User: How can a nanobody cover a site that mixes greasy side chains, exposed strand backbone and scattered charges? The target is a bacterial protein containing a polyketide synthase dehydratase domain.

Target: MLFHGPRFHAIHSIEGASAEGIRATLTGARELGWPGEAQRTDPAIVDGALQLALLWTRERLGQASLLMAIAAFDWQASGPVEGPVRAVVQGREADSAHAVCDVWLEDARGAIVGALRGVETIVRPAEVRAPHLVETGPAS

Starting nanobody: EVQLVESGGGLVQAGGSLRLFCAASGFTFSLSAMAWLRQAPGKRREWVALIFPLGQTEYADSVKDRFTISRDNAKNTVSLQMNSLKPEDTAIYFCARYLRYRIDLWGQGTQVTVSS

Computed backbone of the complex, before any changes:
């Protein structure tokens, strides 16, 4: 399940997509009319950025994927963003089951809004249940 | 410094319920897949439940329909609701975080003992 009902409209347009990345325009929570109280981020922009990472993984690996982790999340604005946000997905690495990208976010003036770095996706999620992960736990 | 701390373990009668909590500290925002694992006396550690950052869940067959994993991103916690407990559920339960497609952080564990 890659999308959340009405909220997936945060992706306004995709200007380019390839094995190397995606360029897209996102719409923020305020302009979409999302219910929101005092927030430090723009939840629509964050959700859109994550959807772009999943879409890039499908472009790169040919299969739908799930989000596994984000290594770092940087938000430079003081809350939701006005106007369109330019998003760039930059592919970092991929193998047959896993992909990693960064998502860079700029406002209409070209100022950095934030970034999601080390976004990890997986196309075969059953692999995370593998017995070798169980064997490496604490105090064994 | 990032830590996972489990709580909520204890002694409970068969057929009873218990809720485990795993609190993350040392970070203010984290989107990672999280899991509960357990180790019974004399047994290998086994996977119990998994929750992905966007809410998808998976369960071991032995606990399906009895256990529910959930997360509260505002409190930076993961929990495990355990219902219809059986003596074979007796184990140390560990919370774990995935990063780089492996478990990179473990809690110290909390003991659950189910008496018959």
């Amino acid at each position: 399940m890659l999308f959340h009902g009405p909220r997936f409209h945060a992706i306004h347009s995709i200007e380019g997509a390839s094995a190397e990345g995606i360029r897209a325009t996102l719409t923020g929570a305020r302009e979409l009319g999302w219910p929101g109280e005092a927030q430090r981020t723009d939840p629509a922009i964050v959700d859109g950025a994550l959807q772009l990472a999943l879409l890039w993984t499908r472009e790169r690996l040919g299969q739908a994927s799930l989000l596994m982790a984000i290594a770092a999340f940087d938000w430079q604005a003081s809350g939701p963003v006005e106007g369109p946000v330019r998003a760039v997905v930059q592919g970092r690495e991929a193998d047959s089951a896993h992909a990693v990208c960064d998502v860079w976010l700029e406002d209409a003036r070209g100022a950095i809004v934030g970034a999601l770095r080390g976004v990890e996706t997986i196309v075969r999620p059953a692999e995370v249940r593998a017995p070798h992960l169980v064997e490496t736990g604490p105090a064994s | 410094e990032v830590q996972l701390v489990e709580s909520g373990g204890g002694l409970v009668q068969a057929g009873g319920s218990l809720r485990l909590f795993c609190a993350a500290s040392g970070f203010t925002f984290s989107l990672s897949a999280m899991a509960w694992l357990r180790q019974a006396p004399g047994k290998r550690r086994e996977w119990v439940a998994l929750i992905f950052p966007l809410g998808q869940t998976e369960y071991a067959d032995s606990v399906k329909d009895r256990f529910t994993i959930s997360r509260d991103n505002a409190k930076n916690t993961v929990s495990l609701q355990m219902n219809s407990l059986k003596p074979e559920d007796t184990a140390i339960y560990f919370c774990a975080r995935y990063l780089r497609y492996r478990i990179d952080l473990w809690g110290q564990g909390t003991q659950v003992t189910v008496s018959s």

Model: It must bury the nonpolar surface while giving polar groups partners to replace water. The structures and binding effects discussed here are computed, not observed. Numbering is sequential along each chain, without an antibody scheme. Substitutions are always in the binder, and the reference is the best design so far.

User: What does F52Y/I103V do?

Model: It is predicted to be harmless, with no clear gain, so the reference stays. In CDR2, Y52 keeps target L66 and M68 but loses P125, while CDR3 position 103 remains peripheral. Binder E58 gains a salt bridge to target R124, perhaps offsetting contacts lost by binder R45 and Y98.

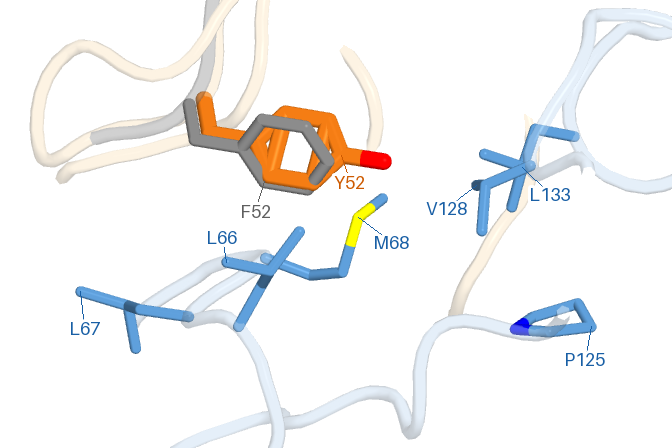
F52Y near target L66, M68 and P125, with the old side chain gray, the new one orange and target residues blue. Each close-up shows one of several predicted models, with close polar atoms joined by dashes; a bond that most other predictions lack is treated as absent in the text.

User: And A33L in CDR1?

Model: This mutant is a much poorer predicted binder. Position 33 keeps its backbone hydrogen bond and contact with target M68, but framework R44 loses its salt bridge to target E135, and R45 loses target V134 and P138. The extra bulk may change how the nanobody sits.

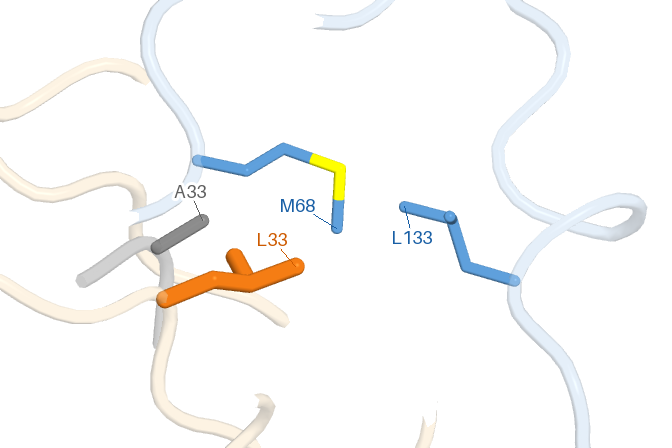
A33L beside target M68 and L133.

User: What about A33S/F52G?

Model: The pair is predicted to be very harmful, and no reliable complex emerges. Both original residues touch target M68. Serine adds polarity there and glycine removes a ring, so either could undermine its burial.

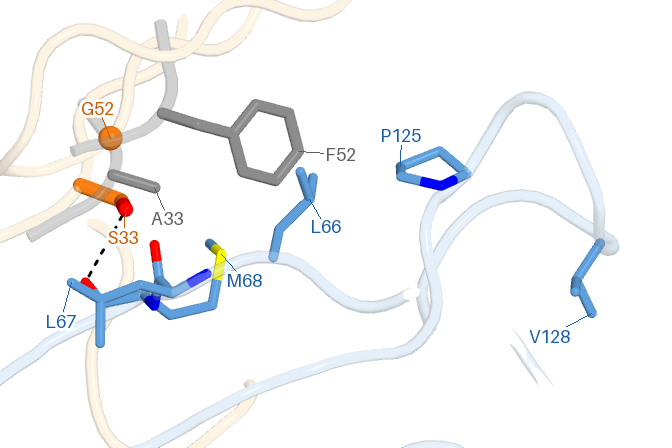
A33S/F52G with target L66, M68 and P125.

User: How does S32W fare?

Model: Predicted binding is far poorer, with no dependable placement. Binder S32 only grazes target M68 and A69, and tryptophan's double ring may be too large for that space.

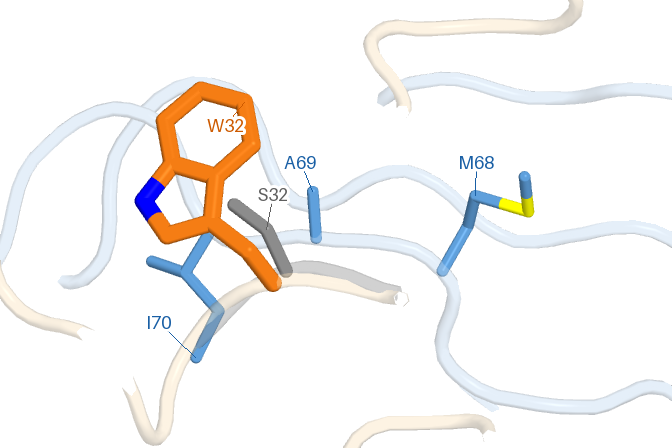
S32W next to target M68, A69 and I70.

User: And F52V/L99Y?

Model: These are predicted to be strongly harmful, leaving the binding mode uncertain. Valine shortens the side chain covering target L66, M68 and P125, while tyrosine enlarges a CDR3 residue that skims target A69, A71 and E120. Either could be responsible.

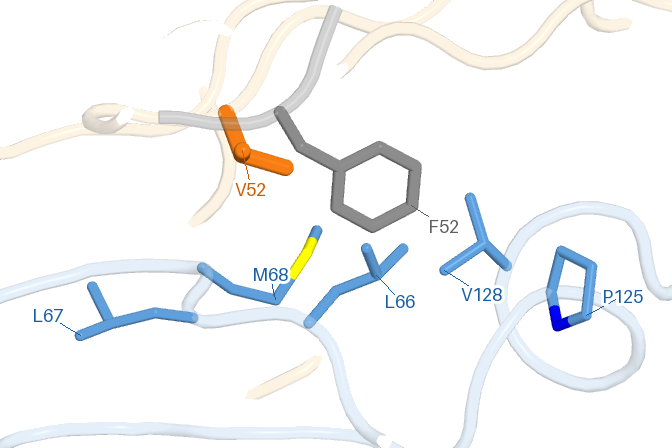
F52V near target L66, M68 and P125.

User: What happens with F52I/Y59D?

Model: The result is a far poorer predicted binder without a trustworthy model. Isoleucine is greasy but lacks the flat face F52 offers target M68. Binder Y59 only brushes target R129, so its replacement might act through the nanobody's own structure.

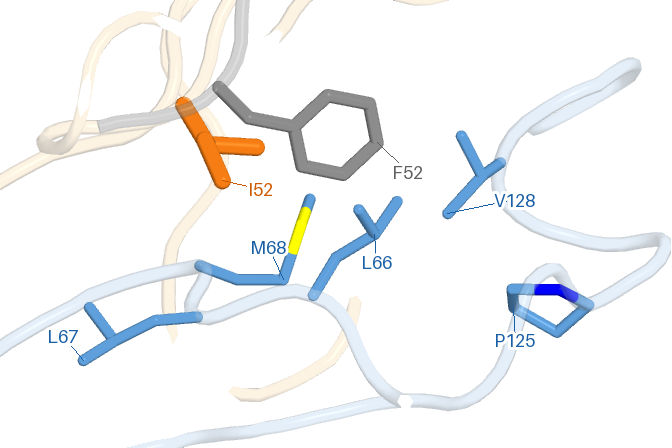
F52I beside target L66, M68 and P125.

User: How about Y98D/Y101F in CDR3?

Model: The combination is predicted to be severely harmful and yields no convincing complex. Binder Y98 lies against target M68 and V128 and hydrogen-bonds to the V128 backbone, a setting where a carboxylate could be costly. Y101F removes the hydroxyl from a residue bonded to the backbone of target A99 and T121. This mutant cannot separate the effects.

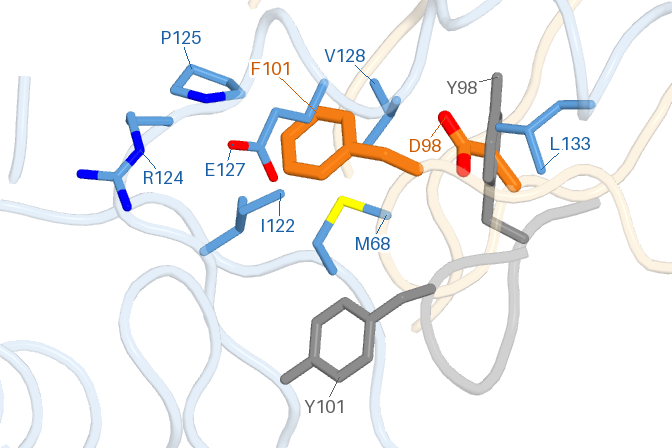
Y98D/Y101F laid onto the earlier design's pose, near target M68, I122 and V128.

User: And Q56L/Y101N?

Model: It makes a much poorer predicted binder. Binder N101 keeps target H98 and gains a backbone bond to E120, but gives up M68, V100 and the tyrosine's hydrogen bonds. In CDR2, position 56 loosens its contact with target L66. Lost nonpolar coverage is a plausible cause.

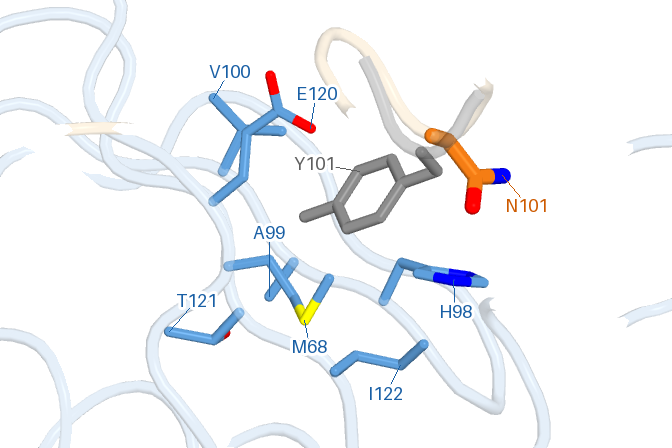
Y101N among target M68, H98, V100 and E120.

User: What does S32A/L99T do?

Model: A large predicted harm follows, and the nanobody cannot be placed reliably. Both original residues sit only lightly against target A69 and its neighbors, so the contacts do not explain it.

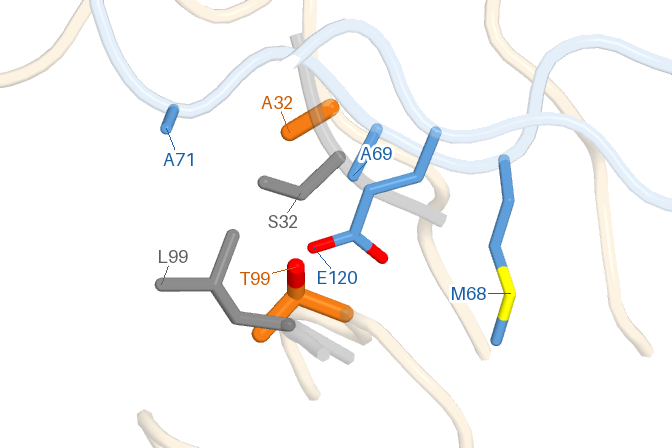
S32A/L99T near target A69, A71 and E120.

User: And R100S in CDR3?

Model: This substitution is predicted to be helpful, and the mutant becomes the reference. Position 100 hydrogen-bonds to target E120 through its backbone both before and after. The arginine forms no salt bridge, so shedding a long, flexible charge may help, though the contacts reveal no cause.

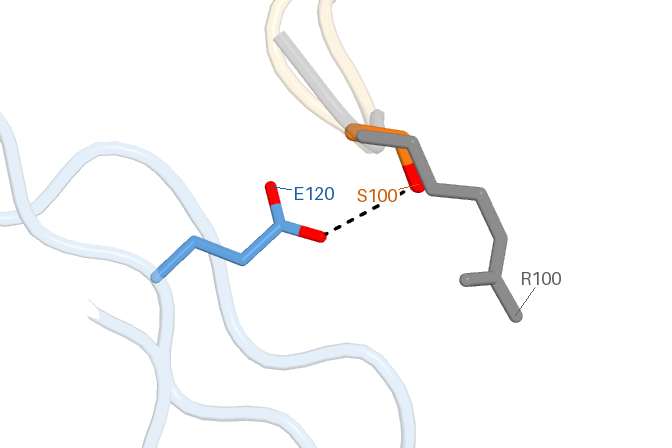
R100S beside target E120.

User: With S100 in place, what about S32F/Y101F?

Model: The mutant is a better predicted binder and becomes the reference. Binder F32 now rests on target A69, which serine only grazed. Binder F101 loses the hydrogen bonds to target A99 and T121 but stays among M68, H98 and E120. Neither substitution earns the credit alone, though evidently the hydroxyl is dispensable here and position 32 can hold a single ring.

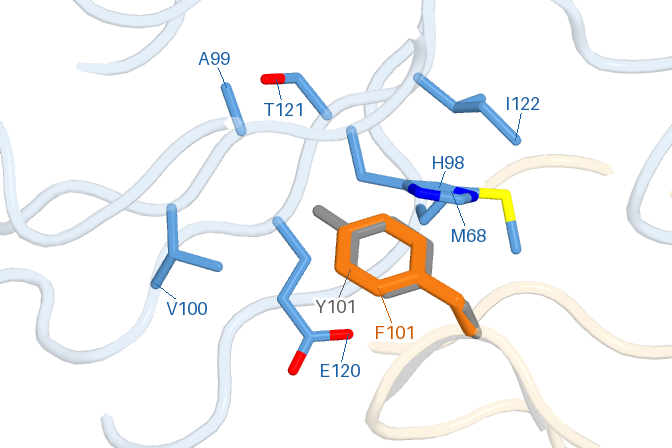
Y101F with target M68, H98, A99 and T121.

User: How does L54V/R102T fare?

Model: It is predicted to be harmful, so the reference stays. Shortening binder L54 in CDR2 loses target F3 and L67, and CDR3 position 102 loses its faint touch on target L133. Binder R44 also loses target E135. New contacts elsewhere in CDR2 apparently fail to compensate.

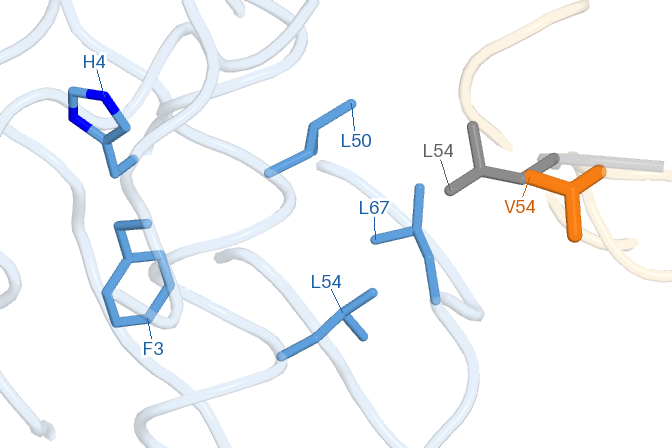
L54V near target F3 and L67.

User: And L31I/F32N/E58D/I103N?

Model: This is a far poorer predicted binder, with no credible complex. In the reference, binder L31 pairs backbones with target I70, F32 covers target A69, and E58 forms a salt bridge with target R129. Branching at 31 or polarity at 32 could disturb the strand contact, but the cause is unresolved.

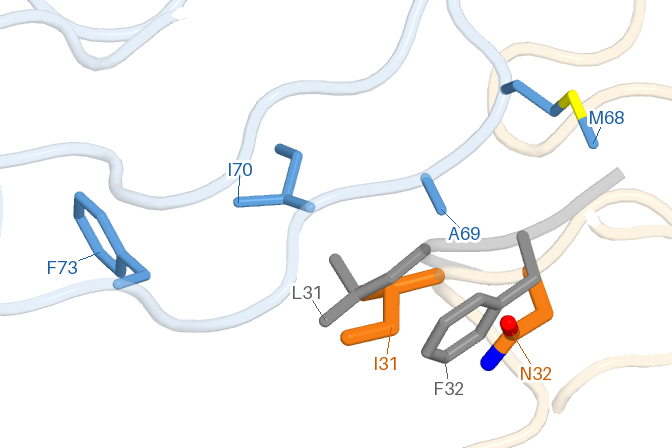
L31I/F32N along target M68, A69 and I70.

User: What about E58D alone?

Model: It is predicted to be harmless but no improvement, and is not carried forward. The shorter acid still reaches target R129, although binder L54 loses target F3. This suggests E58D alone does not explain the previous result.

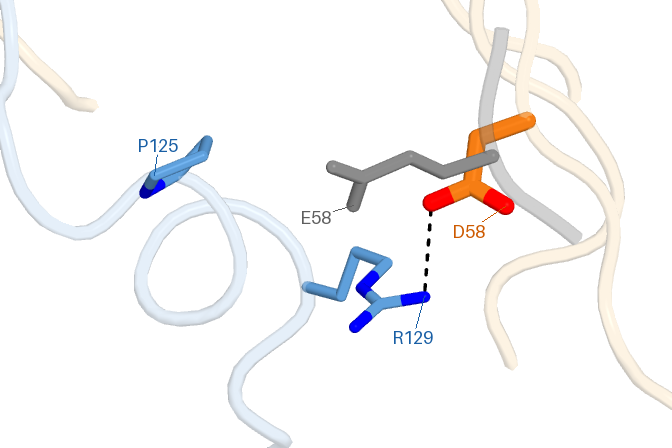
E58D beside target P125 and R129.

User: And L54I/F101R?

Model: The predicted harm is large, and no placement is dependable. Arginine brings charge to the largely nonpolar patch around target M68 and V100, despite nearby E120. Isoleucine also reshapes the contact with target F3 and L67, so either may contribute.

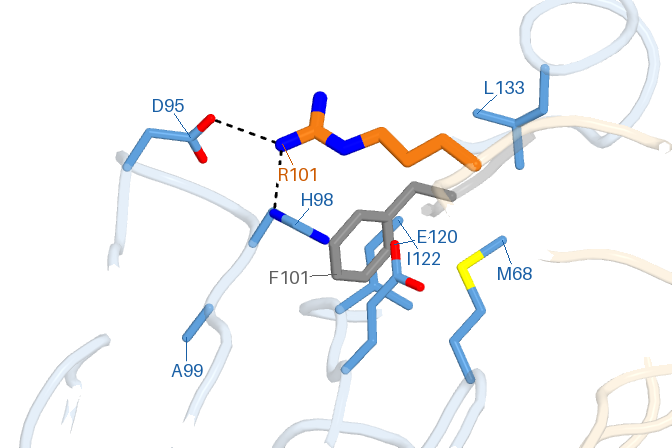
F101R near target M68, H98 and E120.

User: What does F32M/F52T/P53T/F101M give?

Model: A much poorer predicted binder, sitting in an altered position. Binder T52 and M101 both lose target M68, and M32 merely skims target A69. Binder T53 gains a hydrogen bond to the target L67 backbone but also leaves M68. Removing the rings plausibly costs too much close contact.

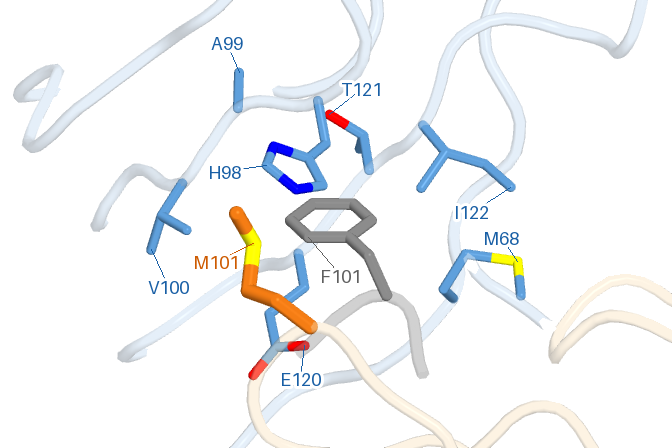
F101M among target M68, H98, V100 and E120.

User: How about F29S/L31Q/P53L/E58D?

Model: Together they are predicted to be helpful, making this the reference. Binder Q31 keeps its backbone pairing with target I70 and adds a side-chain hydrogen bond to that backbone. Unlike proline, binder L53 has an amide hydrogen to donate; it forms a backbone bond with target L67 and extends its reach to A69 and I70. Binder D58 keeps target R129, and position 29 stays off the interface. Positions 31 and 53 are plausible contributors, but neither is isolated.

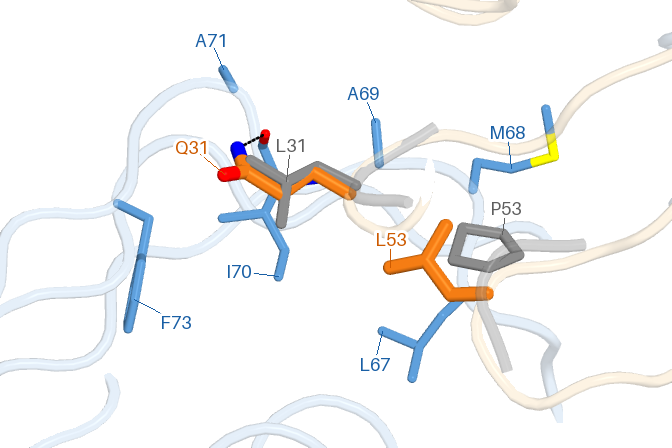
L31Q/P53L along target L67, M68, A69 and I70.

User: Which design is best overall?

Model: The one carrying F29S/L31Q/S32F/P53L/E58D/R100S/Y101F. It is a far better predicted binder than the start, with a confidently modelled interface.

Final nanobody: EVQLVESGGGLVQAGGSLRLFCAASGFTSSQFAMAWLRQAPGKRREWVALIFLLGQTDYADSVKDRFTISRDNAKNTVSLQMNSLKPEDTAIYFCARYLSFRIDLWGQGTQVTVSS

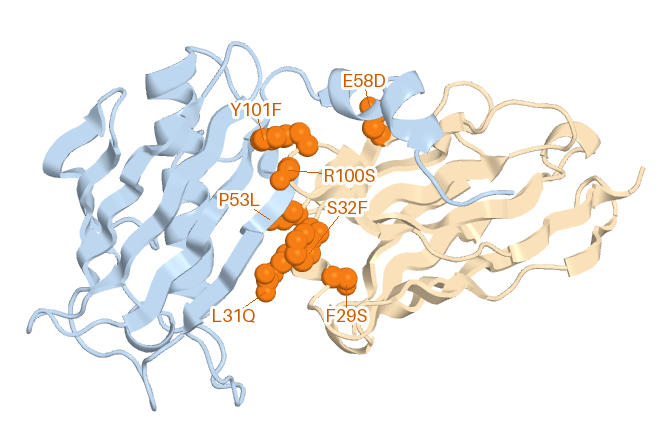
The whole final complex, with the target pale blue, the binder pale orange and side chains that differ from the start as orange spheres.

User: What does this target want from a binder?

Model: The predictions favor backbone pairing with target L67, M68 and I70 through binder positions 53, 33 and 31, with leucine, alanine and glutamine there in the best design. They favor aromatic rings at binder 52, 98 and 101 around target M68, phenylalanine at 32 over target A69, and leucine at 54 against target L67. Serine is preferred to arginine at 100, and either acid at 58 can meet target R129. The framework contributes too: binder R44 pairs with target E135, while L37, R45, F94 and W106 cover the target stretch from V134 to P138.

The predictions disfavor leucine at 33 and tryptophan at 32. They also argue against replacing the rings around target M68 with smaller or charged side chains, though that evidence comes only from combined substitutions.